The starting design is a 77-residue minibinder with no reliably predicted way of sitting on its target, the UPF0102 protein BU251_01260 from Velamenicoccus archaeovorus. All structures and outcomes here come from computed models of the complex and the scoring of their interfaces, not from measurement.

Target sequence: MSPHSFSVVSDKLTLGQWGEQEAVRLLRKAGYRILELNVRTPVGEIDIVARQGGVLVFVEVRTRRGADGICRAMESVDAKKQGRLDRLALWYLKERNLFGCRARFDVVAVCQDAQGPSARLIRDAFHSARGL

Starting binder sequence: MEEEILKDIEELAYAFLENPDQDELTRTINGRKYTLEPFYKSKNLILGNIFDEEKKHLYFLTIDLKKKELRFSSFEQ

Folding the sequences together gives this model.
Amino acid sequence: MSPHSFSVVSDKLTLGQWGEQEAVRLLRKAGYRILELNVRTPVGEIDIVARQGGVLVFVEVRTRRGADGICRAMESVDAKKQGRLDRLALWYLKERNLFGCRARFDVVAVCQDAQGPSARLIRDAFHSARGL
Amino acid sequence: MEEEILKDIEELAYAFLENPDQDELTRTINGRKYTLEPFYKSKNLILGNIFDEEKKHLYFLTIDLKKKELRFSSFEQ
Repeated sequence: MSPHSFSVVSDKLTLGQWGEQEAVRLLRKAGYRILELNVRTPVGEIDIVARQGGVLVFVEVRTRRGADGICRAMESVDAKKQGRLDRLALWYLKERNLFGCRARFDVVAVCQDAQGPSARLIRDAFHSARGL
Repeated sequence: MEEEILKDIEELAYAFLENPDQDELTRTINGRKYTLEPFYKSKNLILGNIFDEEKKHLYFLTIDLKKKELRFSSFEQ
């Protein structure tokens, strides 16, 4: 019996899918342990849930084609987006019974430019209004 | 050329599955050097990247162990 019974599929990644993949590579190199990817909640999707040491980390991935200066502009998260991310994290903590865990929000900004992909990790990119 | 590369990296993926705990697998297949670098492993899923010898990213690899599916995804730049 042949051991090679896998079906084979080939397709194209969207820019967002590619960006998330690059973010995972960066986080692994930075010592994060990836727990979940693309977690769907009733109020949206969490791009990456990870752990660094004893801290649960919610990671937002932002992806653009363009120069590194555009990547730096993507590092900030406005108040409306912060509020949405806060609600996503709260849902996750409740659903997984993880209240009391230390948590934070990180951002990975991924850009594709003439010299190839670049990615920037912004630790503790904003503070939770709920004291997370 | 794309069809040839896809056949090469399919062979690479099967070679990786012979020892899926390794951190990296590099092989020369049909005169072309490829590296498979896994970055996520679970019971049912392995994710990895495939690079050529110039470290250019060729494909994102998804190995779905439950469905028995190898998925090669590329990104057009």

Each mutant is built on the best design so far, called the baseline, and compared with it.

## Mutant 1

What does N49R + K68R do, given that binder Asn49 in strand 3 and Lys68 in strand 5 have no dependable contacts to begin with?

The pair is predicted to stabilize the complex and becomes the baseline. Arg49 forms a salt bridge with target Glu22 and lies against target Arg25, despite their like charges. Arg68 hydrogen-bonds to target Ser5, rests on Phe6 and pairs its backbone with Ser7. Attachment at two separate patches may settle the binder, though neither substitution can be credited alone.

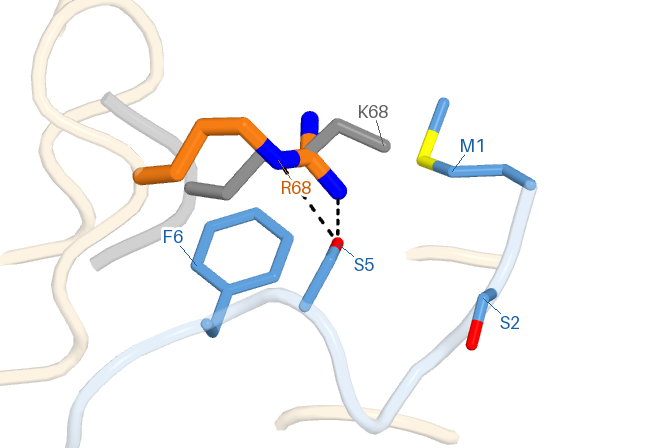
K68R is shown near target Ser5 and Phe6, with the old side chain gray, the new one orange and target residues blue. The close-ups each come from a single predicted structure, whose polar contacts are dashed; the description keeps to bonds found in a majority of the models.

## Mutant 2

Binder Glu69, in strand 5, lies against target Val9. How does the nonpolar replacement E69L fare?

Computed binding is essentially unchanged, and the baseline stays. Leu69 touches target Ser7 as well as Val9, but a greasier side chain here apparently adds little.

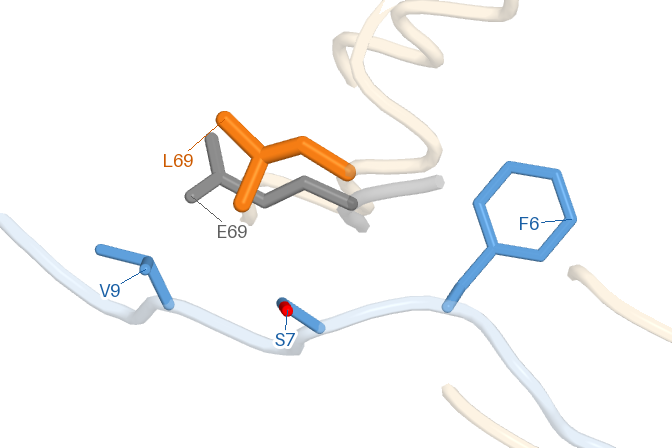
E69L is shown with target Phe6, Ser7 and Val9.

## Mutant 3

Binder Glu76 sits in the loop at the end of the chain, without a consistent partner on the target. Does E76H make a difference?

The two designs are about level by the score, so Glu76 is kept. His76 leans on target Arg65 and hydrogen-bonds to it. A bond near a chain end may do little more than replace bonds to water.

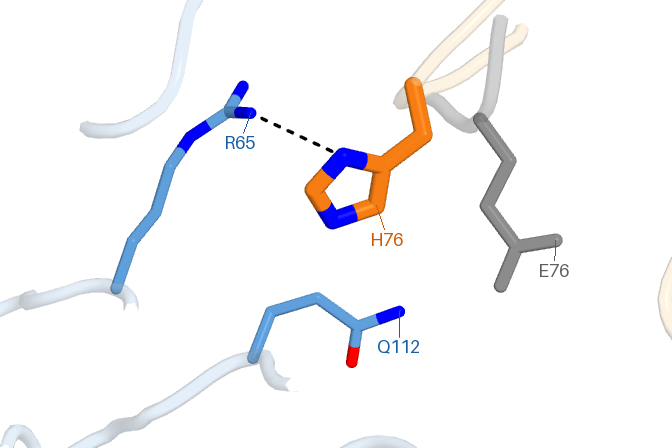
E76H appears beside target Arg65 and Gln112.

## Mutant 4

In binder strand 5, Leu70 contacts target Phe6 and Val8 and pairs its backbone with Ser7 and Val9, while Phe75 nestles among target Leu13, Leu15, Trp18 and Gln112. What follows from L70M + F75Q?

The modelled interface holds roughly steady, and neither substitution is adopted. Met70 gives up target Val8. Gln75 loses both target leucines but stays on Trp18 and adds a hydrogen bond to Gln112. Elsewhere, binder Phe60 leaves target Leu13, binder Tyr14 reaches target His4, and binder Glu37 forms salt bridges with target Arg25 and Lys29. These gains may offset the lost nonpolar packing.

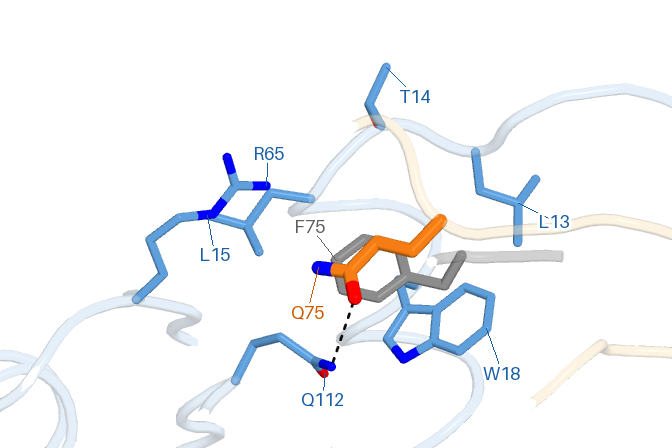
F75Q is shown among target Leu13, Leu15, Trp18 and Gln112.

## Mutant 5

Binder Thr62 in strand 4 only grazes target Gln21, and binder Glu69 rests on target Val9. What is the effect of T62N + E69Y?

Computed binding goes down, leaving the baseline in place. Asn62 has no regular partner, Tyr69 contacts target Ser7 instead of Val9, and binder Phe75 loses target Gln112. Since leucine is tolerated at 69, the bulkier ring may fit poorly, or the cost may lie in removing threonine, which suits strands better than asparagine.

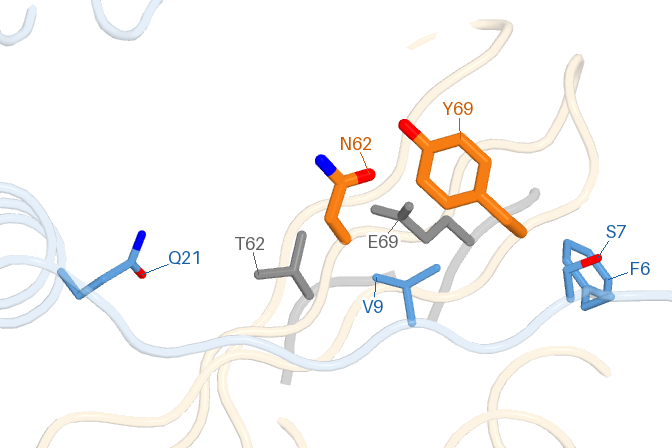
T62N + E69Y is shown with target Phe6, Ser7, Val9 and Gln21.

## Mutant 6

Binder Phe60, in strand 4, sits against target Leu13, Trp18 and Gln21. What happens when F60Y adds a hydroxyl to the ring?

The modelled interface improves greatly, and this mutant becomes the baseline. Tyr60 keeps those contacts, reaches target Glu22, and hydrogen-bonds to both Trp18 and Glu22. Binder Gln77 also gains a backbone hydrogen bond with target Arg65. Tyrosine probably suits this mixed surface because its ring preserves the packing while its hydroxyl, able to donate and accept, satisfies polar groups on the target helix.

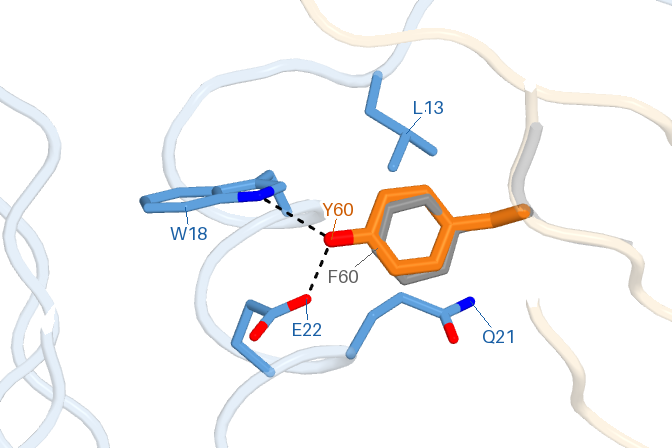
F60Y appears with target Leu13, Trp18, Gln21 and Glu22.

## Mutant 7

Binder Arg71, in strand 5, lies across target Val9 and Asp11, forming a salt bridge with the latter. How does the complex respond to R71L?

The substitution is predicted to destabilize it severely and is dropped. Leu71 makes no persistent contact, and the binder sits differently on the target. The charge pair likely helps to hold the strand in position, which leucine cannot do.

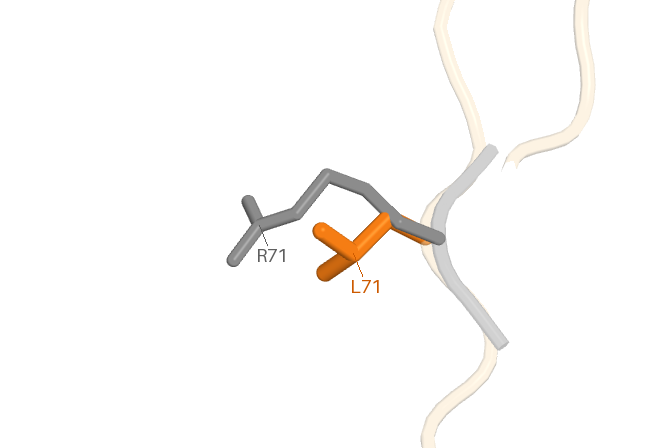
R71L is shown with the old binder laid onto the new pose and no target residue near enough to draw.

## Mutant 8

Binder Tyr60 contacts target Leu13 and Gln21 and hydrogen-bonds to Trp18 and Glu22. Binder Phe75 now touches target Leu13, Thr14, Leu15, Trp18, Arg65 and Gln112. Where does Y60R + F75A lead?

The mutant is far inferior by the score, so the baseline stands. Its placement is too uncertain for contacts to be assigned. Removing both rings around target Trp18 plausibly dismantles a major packing site, although the two effects cannot be separated.

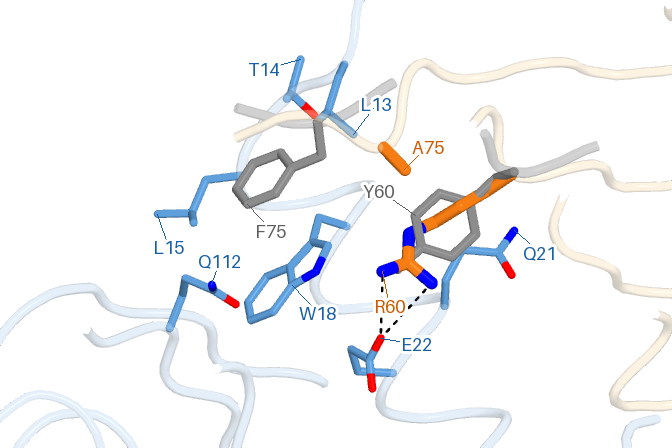
Y60R + F75A is shown with target residues including Leu13, Leu15, Trp18 and Glu22.

## Mutant 9

Binder Ser74, in strand 5, pairs its backbone with target Asp11 and Leu13, and its neighbour Phe75 occupies the patch around target Leu15 and Trp18. What comes of S74T + F75L?

Computed binding goes up, and both substitutions enter the baseline. Thr74 keeps the backbone bonds, while Leu75 retains target Leu15, Trp18, Arg65 and Gln112 but releases Leu13 and Thr14. Binder Glu76 exchanges a salt bridge with target Lys12 for backbone pairing with Leu13, and binder Gln77 loses its bond to target Arg65. A strand-favoring threonine and a smaller hydrophobic neighbour may together let the pairing run farther.

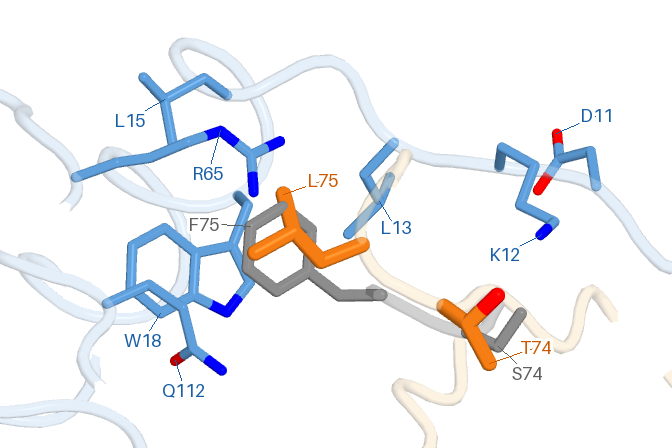
S74T + F75L appears with target Asp11, Leu13, Leu15, Trp18 and nearby residues.

## Mutant 10

With binder Arg71 still resting on target Val9 and salt-bridged to Asp11, what does R71Y do?

The modelled interface deteriorates, and arginine stays. Tyr71 keeps target Val9 but loses Asp11. Binder Glu76 gains packing against target Leu13 and Thr14, whereas binder Tyr14, Glu69 and Leu75 lose target His4, Val9 and Arg65, respectively. As with leucine, the missing positive charge is the likely cost.

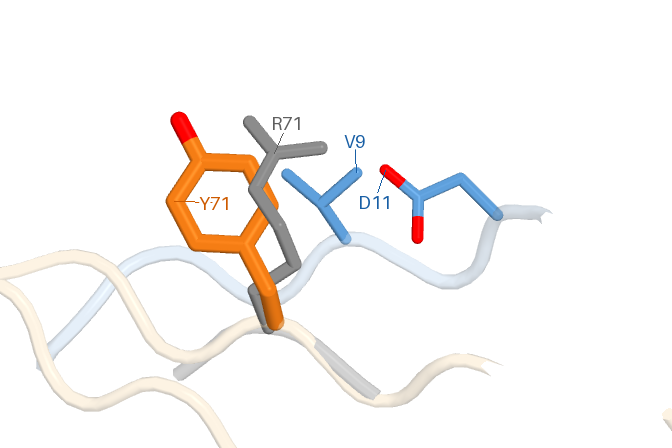
R71Y is shown beside target Val9 and Asp11.

## Mutant 11

Binder Arg49 bridges to target Glu22 while lying beside Arg25, and binder Thr74 engages target Asp11 and Leu13 through its backbone. How does R49E + T74Y compare?

Computed binding falls sharply, and the pair is discarded. Glu49 forms a salt bridge with target Arg25 but faces the like charge of Glu22. Tyr74 keeps its backbone bonds and adds packing on target Asp11 and Lys12. Binder Glu76 also bridges to target Lys12, yet binder Glu37 loses its bridges to target Arg25 and Lys29, and binder Leu58 leaves target Pro117. Charge reversal probably upsets the network along the target helix, though the tyrosine may contribute.

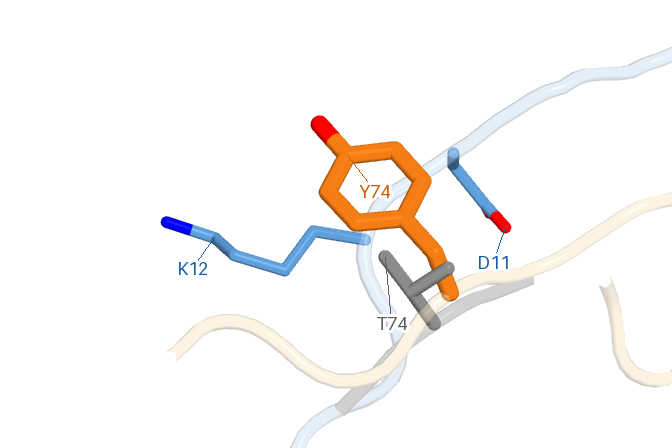
T74Y is shown next to target Asp11 and Lys12.

## Mutant 12

Binder Leu58, in strand 4, touches target Pro117, while binder Arg49 engages target Glu22 and Arg25. What results from R49P + L58A?

The pair is predicted to destabilize the complex greatly and is not kept. No trustworthy arrangement of the chains emerges. Proline removes the charge and a backbone hydrogen-bond donor, which may distort strand 3, and alanine may be too short to reach target Pro117.

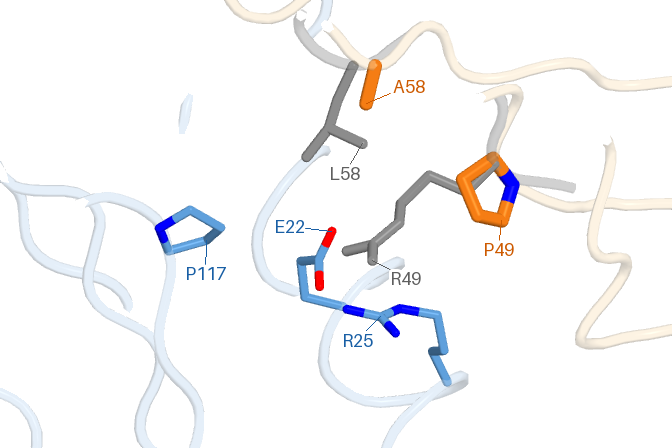
R49P + L58A appears with target Glu22, Arg25 and Pro117.

## Mutant 13

Binder Leu6, in helix 1, just brushes target Val8 and Ser10, and binder Arg68 contacts target Ser5, Phe6 and Ser7. How does L6W + R68L turn out?

It is inferior by the score, and the baseline remains. Trp6 settles against target Val8. Leu68 keeps target Phe6 and the backbone bond to Ser7 but loses the hydrogen bond to Ser5. Binder Glu76 gains target Thr14, while binder Leu75 loses target Arg65. Either the tryptophan's bulk or the change at 68 could be responsible.

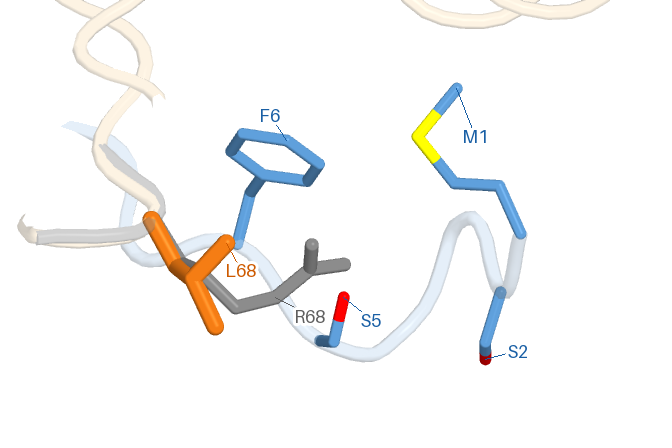
R68L is shown with target Met1, Ser2, Ser5 and Phe6.

## Mutant 14

What if R68A alone trims the binder side chain that hydrogen-bonds to target Ser5 and rests on Phe6?

Computed binding hardly moves, and Arg68 stays in the baseline. Ala68 loses target Ser5 but still touches Phe6 and pairs with Ser7. The Ser5 bond therefore seems dispensable. This points indirectly to N49R as the main help in mutant 1, and to tryptophan or leucine's shape as the burden in mutant 13.

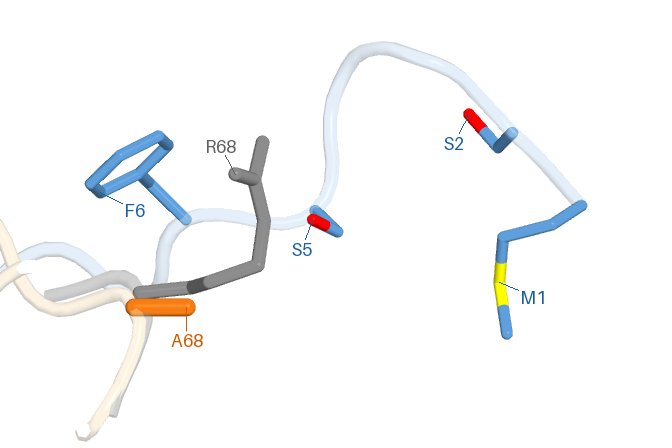
R68A appears with target Met1, Ser2, Ser5 and Phe6.

## Mutant 15

Binder Met1, at the start of the chain, skims target Ser10, and binder Leu75 contacts target Leu15, Trp18, Arg65 and Gln112. What does M1I + L75F bring?

The modelled interface deteriorates, so neither substitution is retained. Ile1 remains marginal to the interface. Phe75 adds target Thr14, but binder Glu76 loses its backbone pairing with target Leu13, and binder Tyr14 leaves target His4. Read alongside mutant 9, this suggests that the larger ring hinders pairing at the strand's end, although neither mutant isolates position 75.

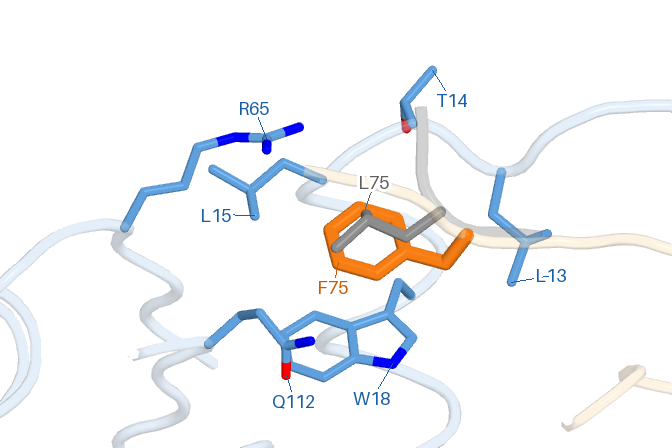
L75F is shown among target Leu13, Thr14, Leu15, Trp18, Arg65 and Gln112.

## Mutant 16

Binder Phe72, in strand 5, covers target Val8 and pairs its backbone with Val9 and Asp11, while binder Arg49 bridges to target Glu22. What is the outcome of R49M + F72L?

Computed binding goes down steeply, and the baseline is unchanged. Met49 still lies against target Arg25 but has no salt bridge, and Leu72 keeps its backbone bonds without reaching target Val8. Binder Glu37 loses its bridge to target Arg25, and binder Leu58 and Leu75 lose target Pro117 and Arg65, respectively. Lost charge and lost packing may both matter.

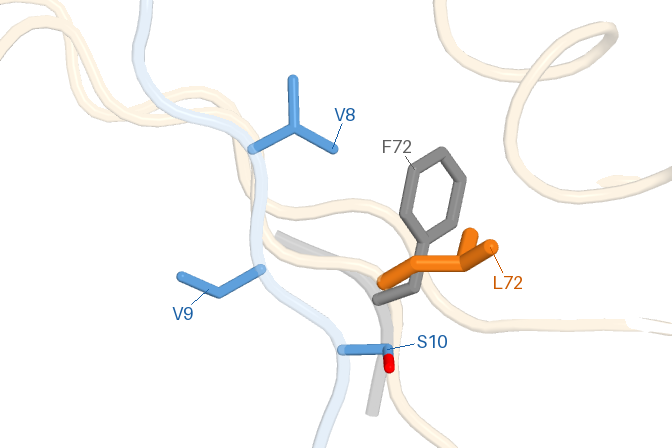
F72L is shown with target Val8, Val9 and Ser10.

## What the target wants

The best design is mutant 9, which carries N49R + F60Y + K68R + S74T + F75L and is far superior to the start by the score.

Final binder sequence: MEEEILKDIEELAYAFLENPDQDELTRTINGRKYTLEPFYKSKNLILGRIFDEEKKHLYYLTIDLKKRELRFSTLEQ

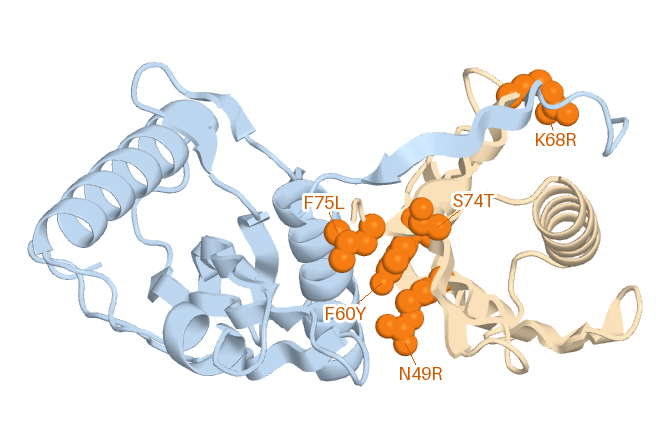
The whole final complex is shown with the target pale blue, the binder pale orange and side chains that differ from the start as orange spheres.

The predictions favor a binder whose residues 68 to 76 pair backbone to backbone with the target strand from Ser7 to Leu13. Along it, they favor arginine at 71 for target Asp11 and, less certainly, an aromatic ring at 72 over target Val8, with threonine at 74 and leucine at 75 near target Leu15 and Trp18.

Against the target helix, the clearest preference is for binder Tyr60, which combines packing with hydrogen bonds to target Trp18 and Glu22. A positive side chain at binder position 49 also appears favored for target Glu22, though it is never changed alone, while binder Glu37 complements target Arg25 and Lys29.

Binder positions 68, 69 and 76 are more forgiving, accepting alanine, leucine and histidine, respectively. The predictions argue against removing the charge at 71, placing an acidic or neutral residue at 49, stripping the packing around target Trp18, or adding bulk merely to gain a contact.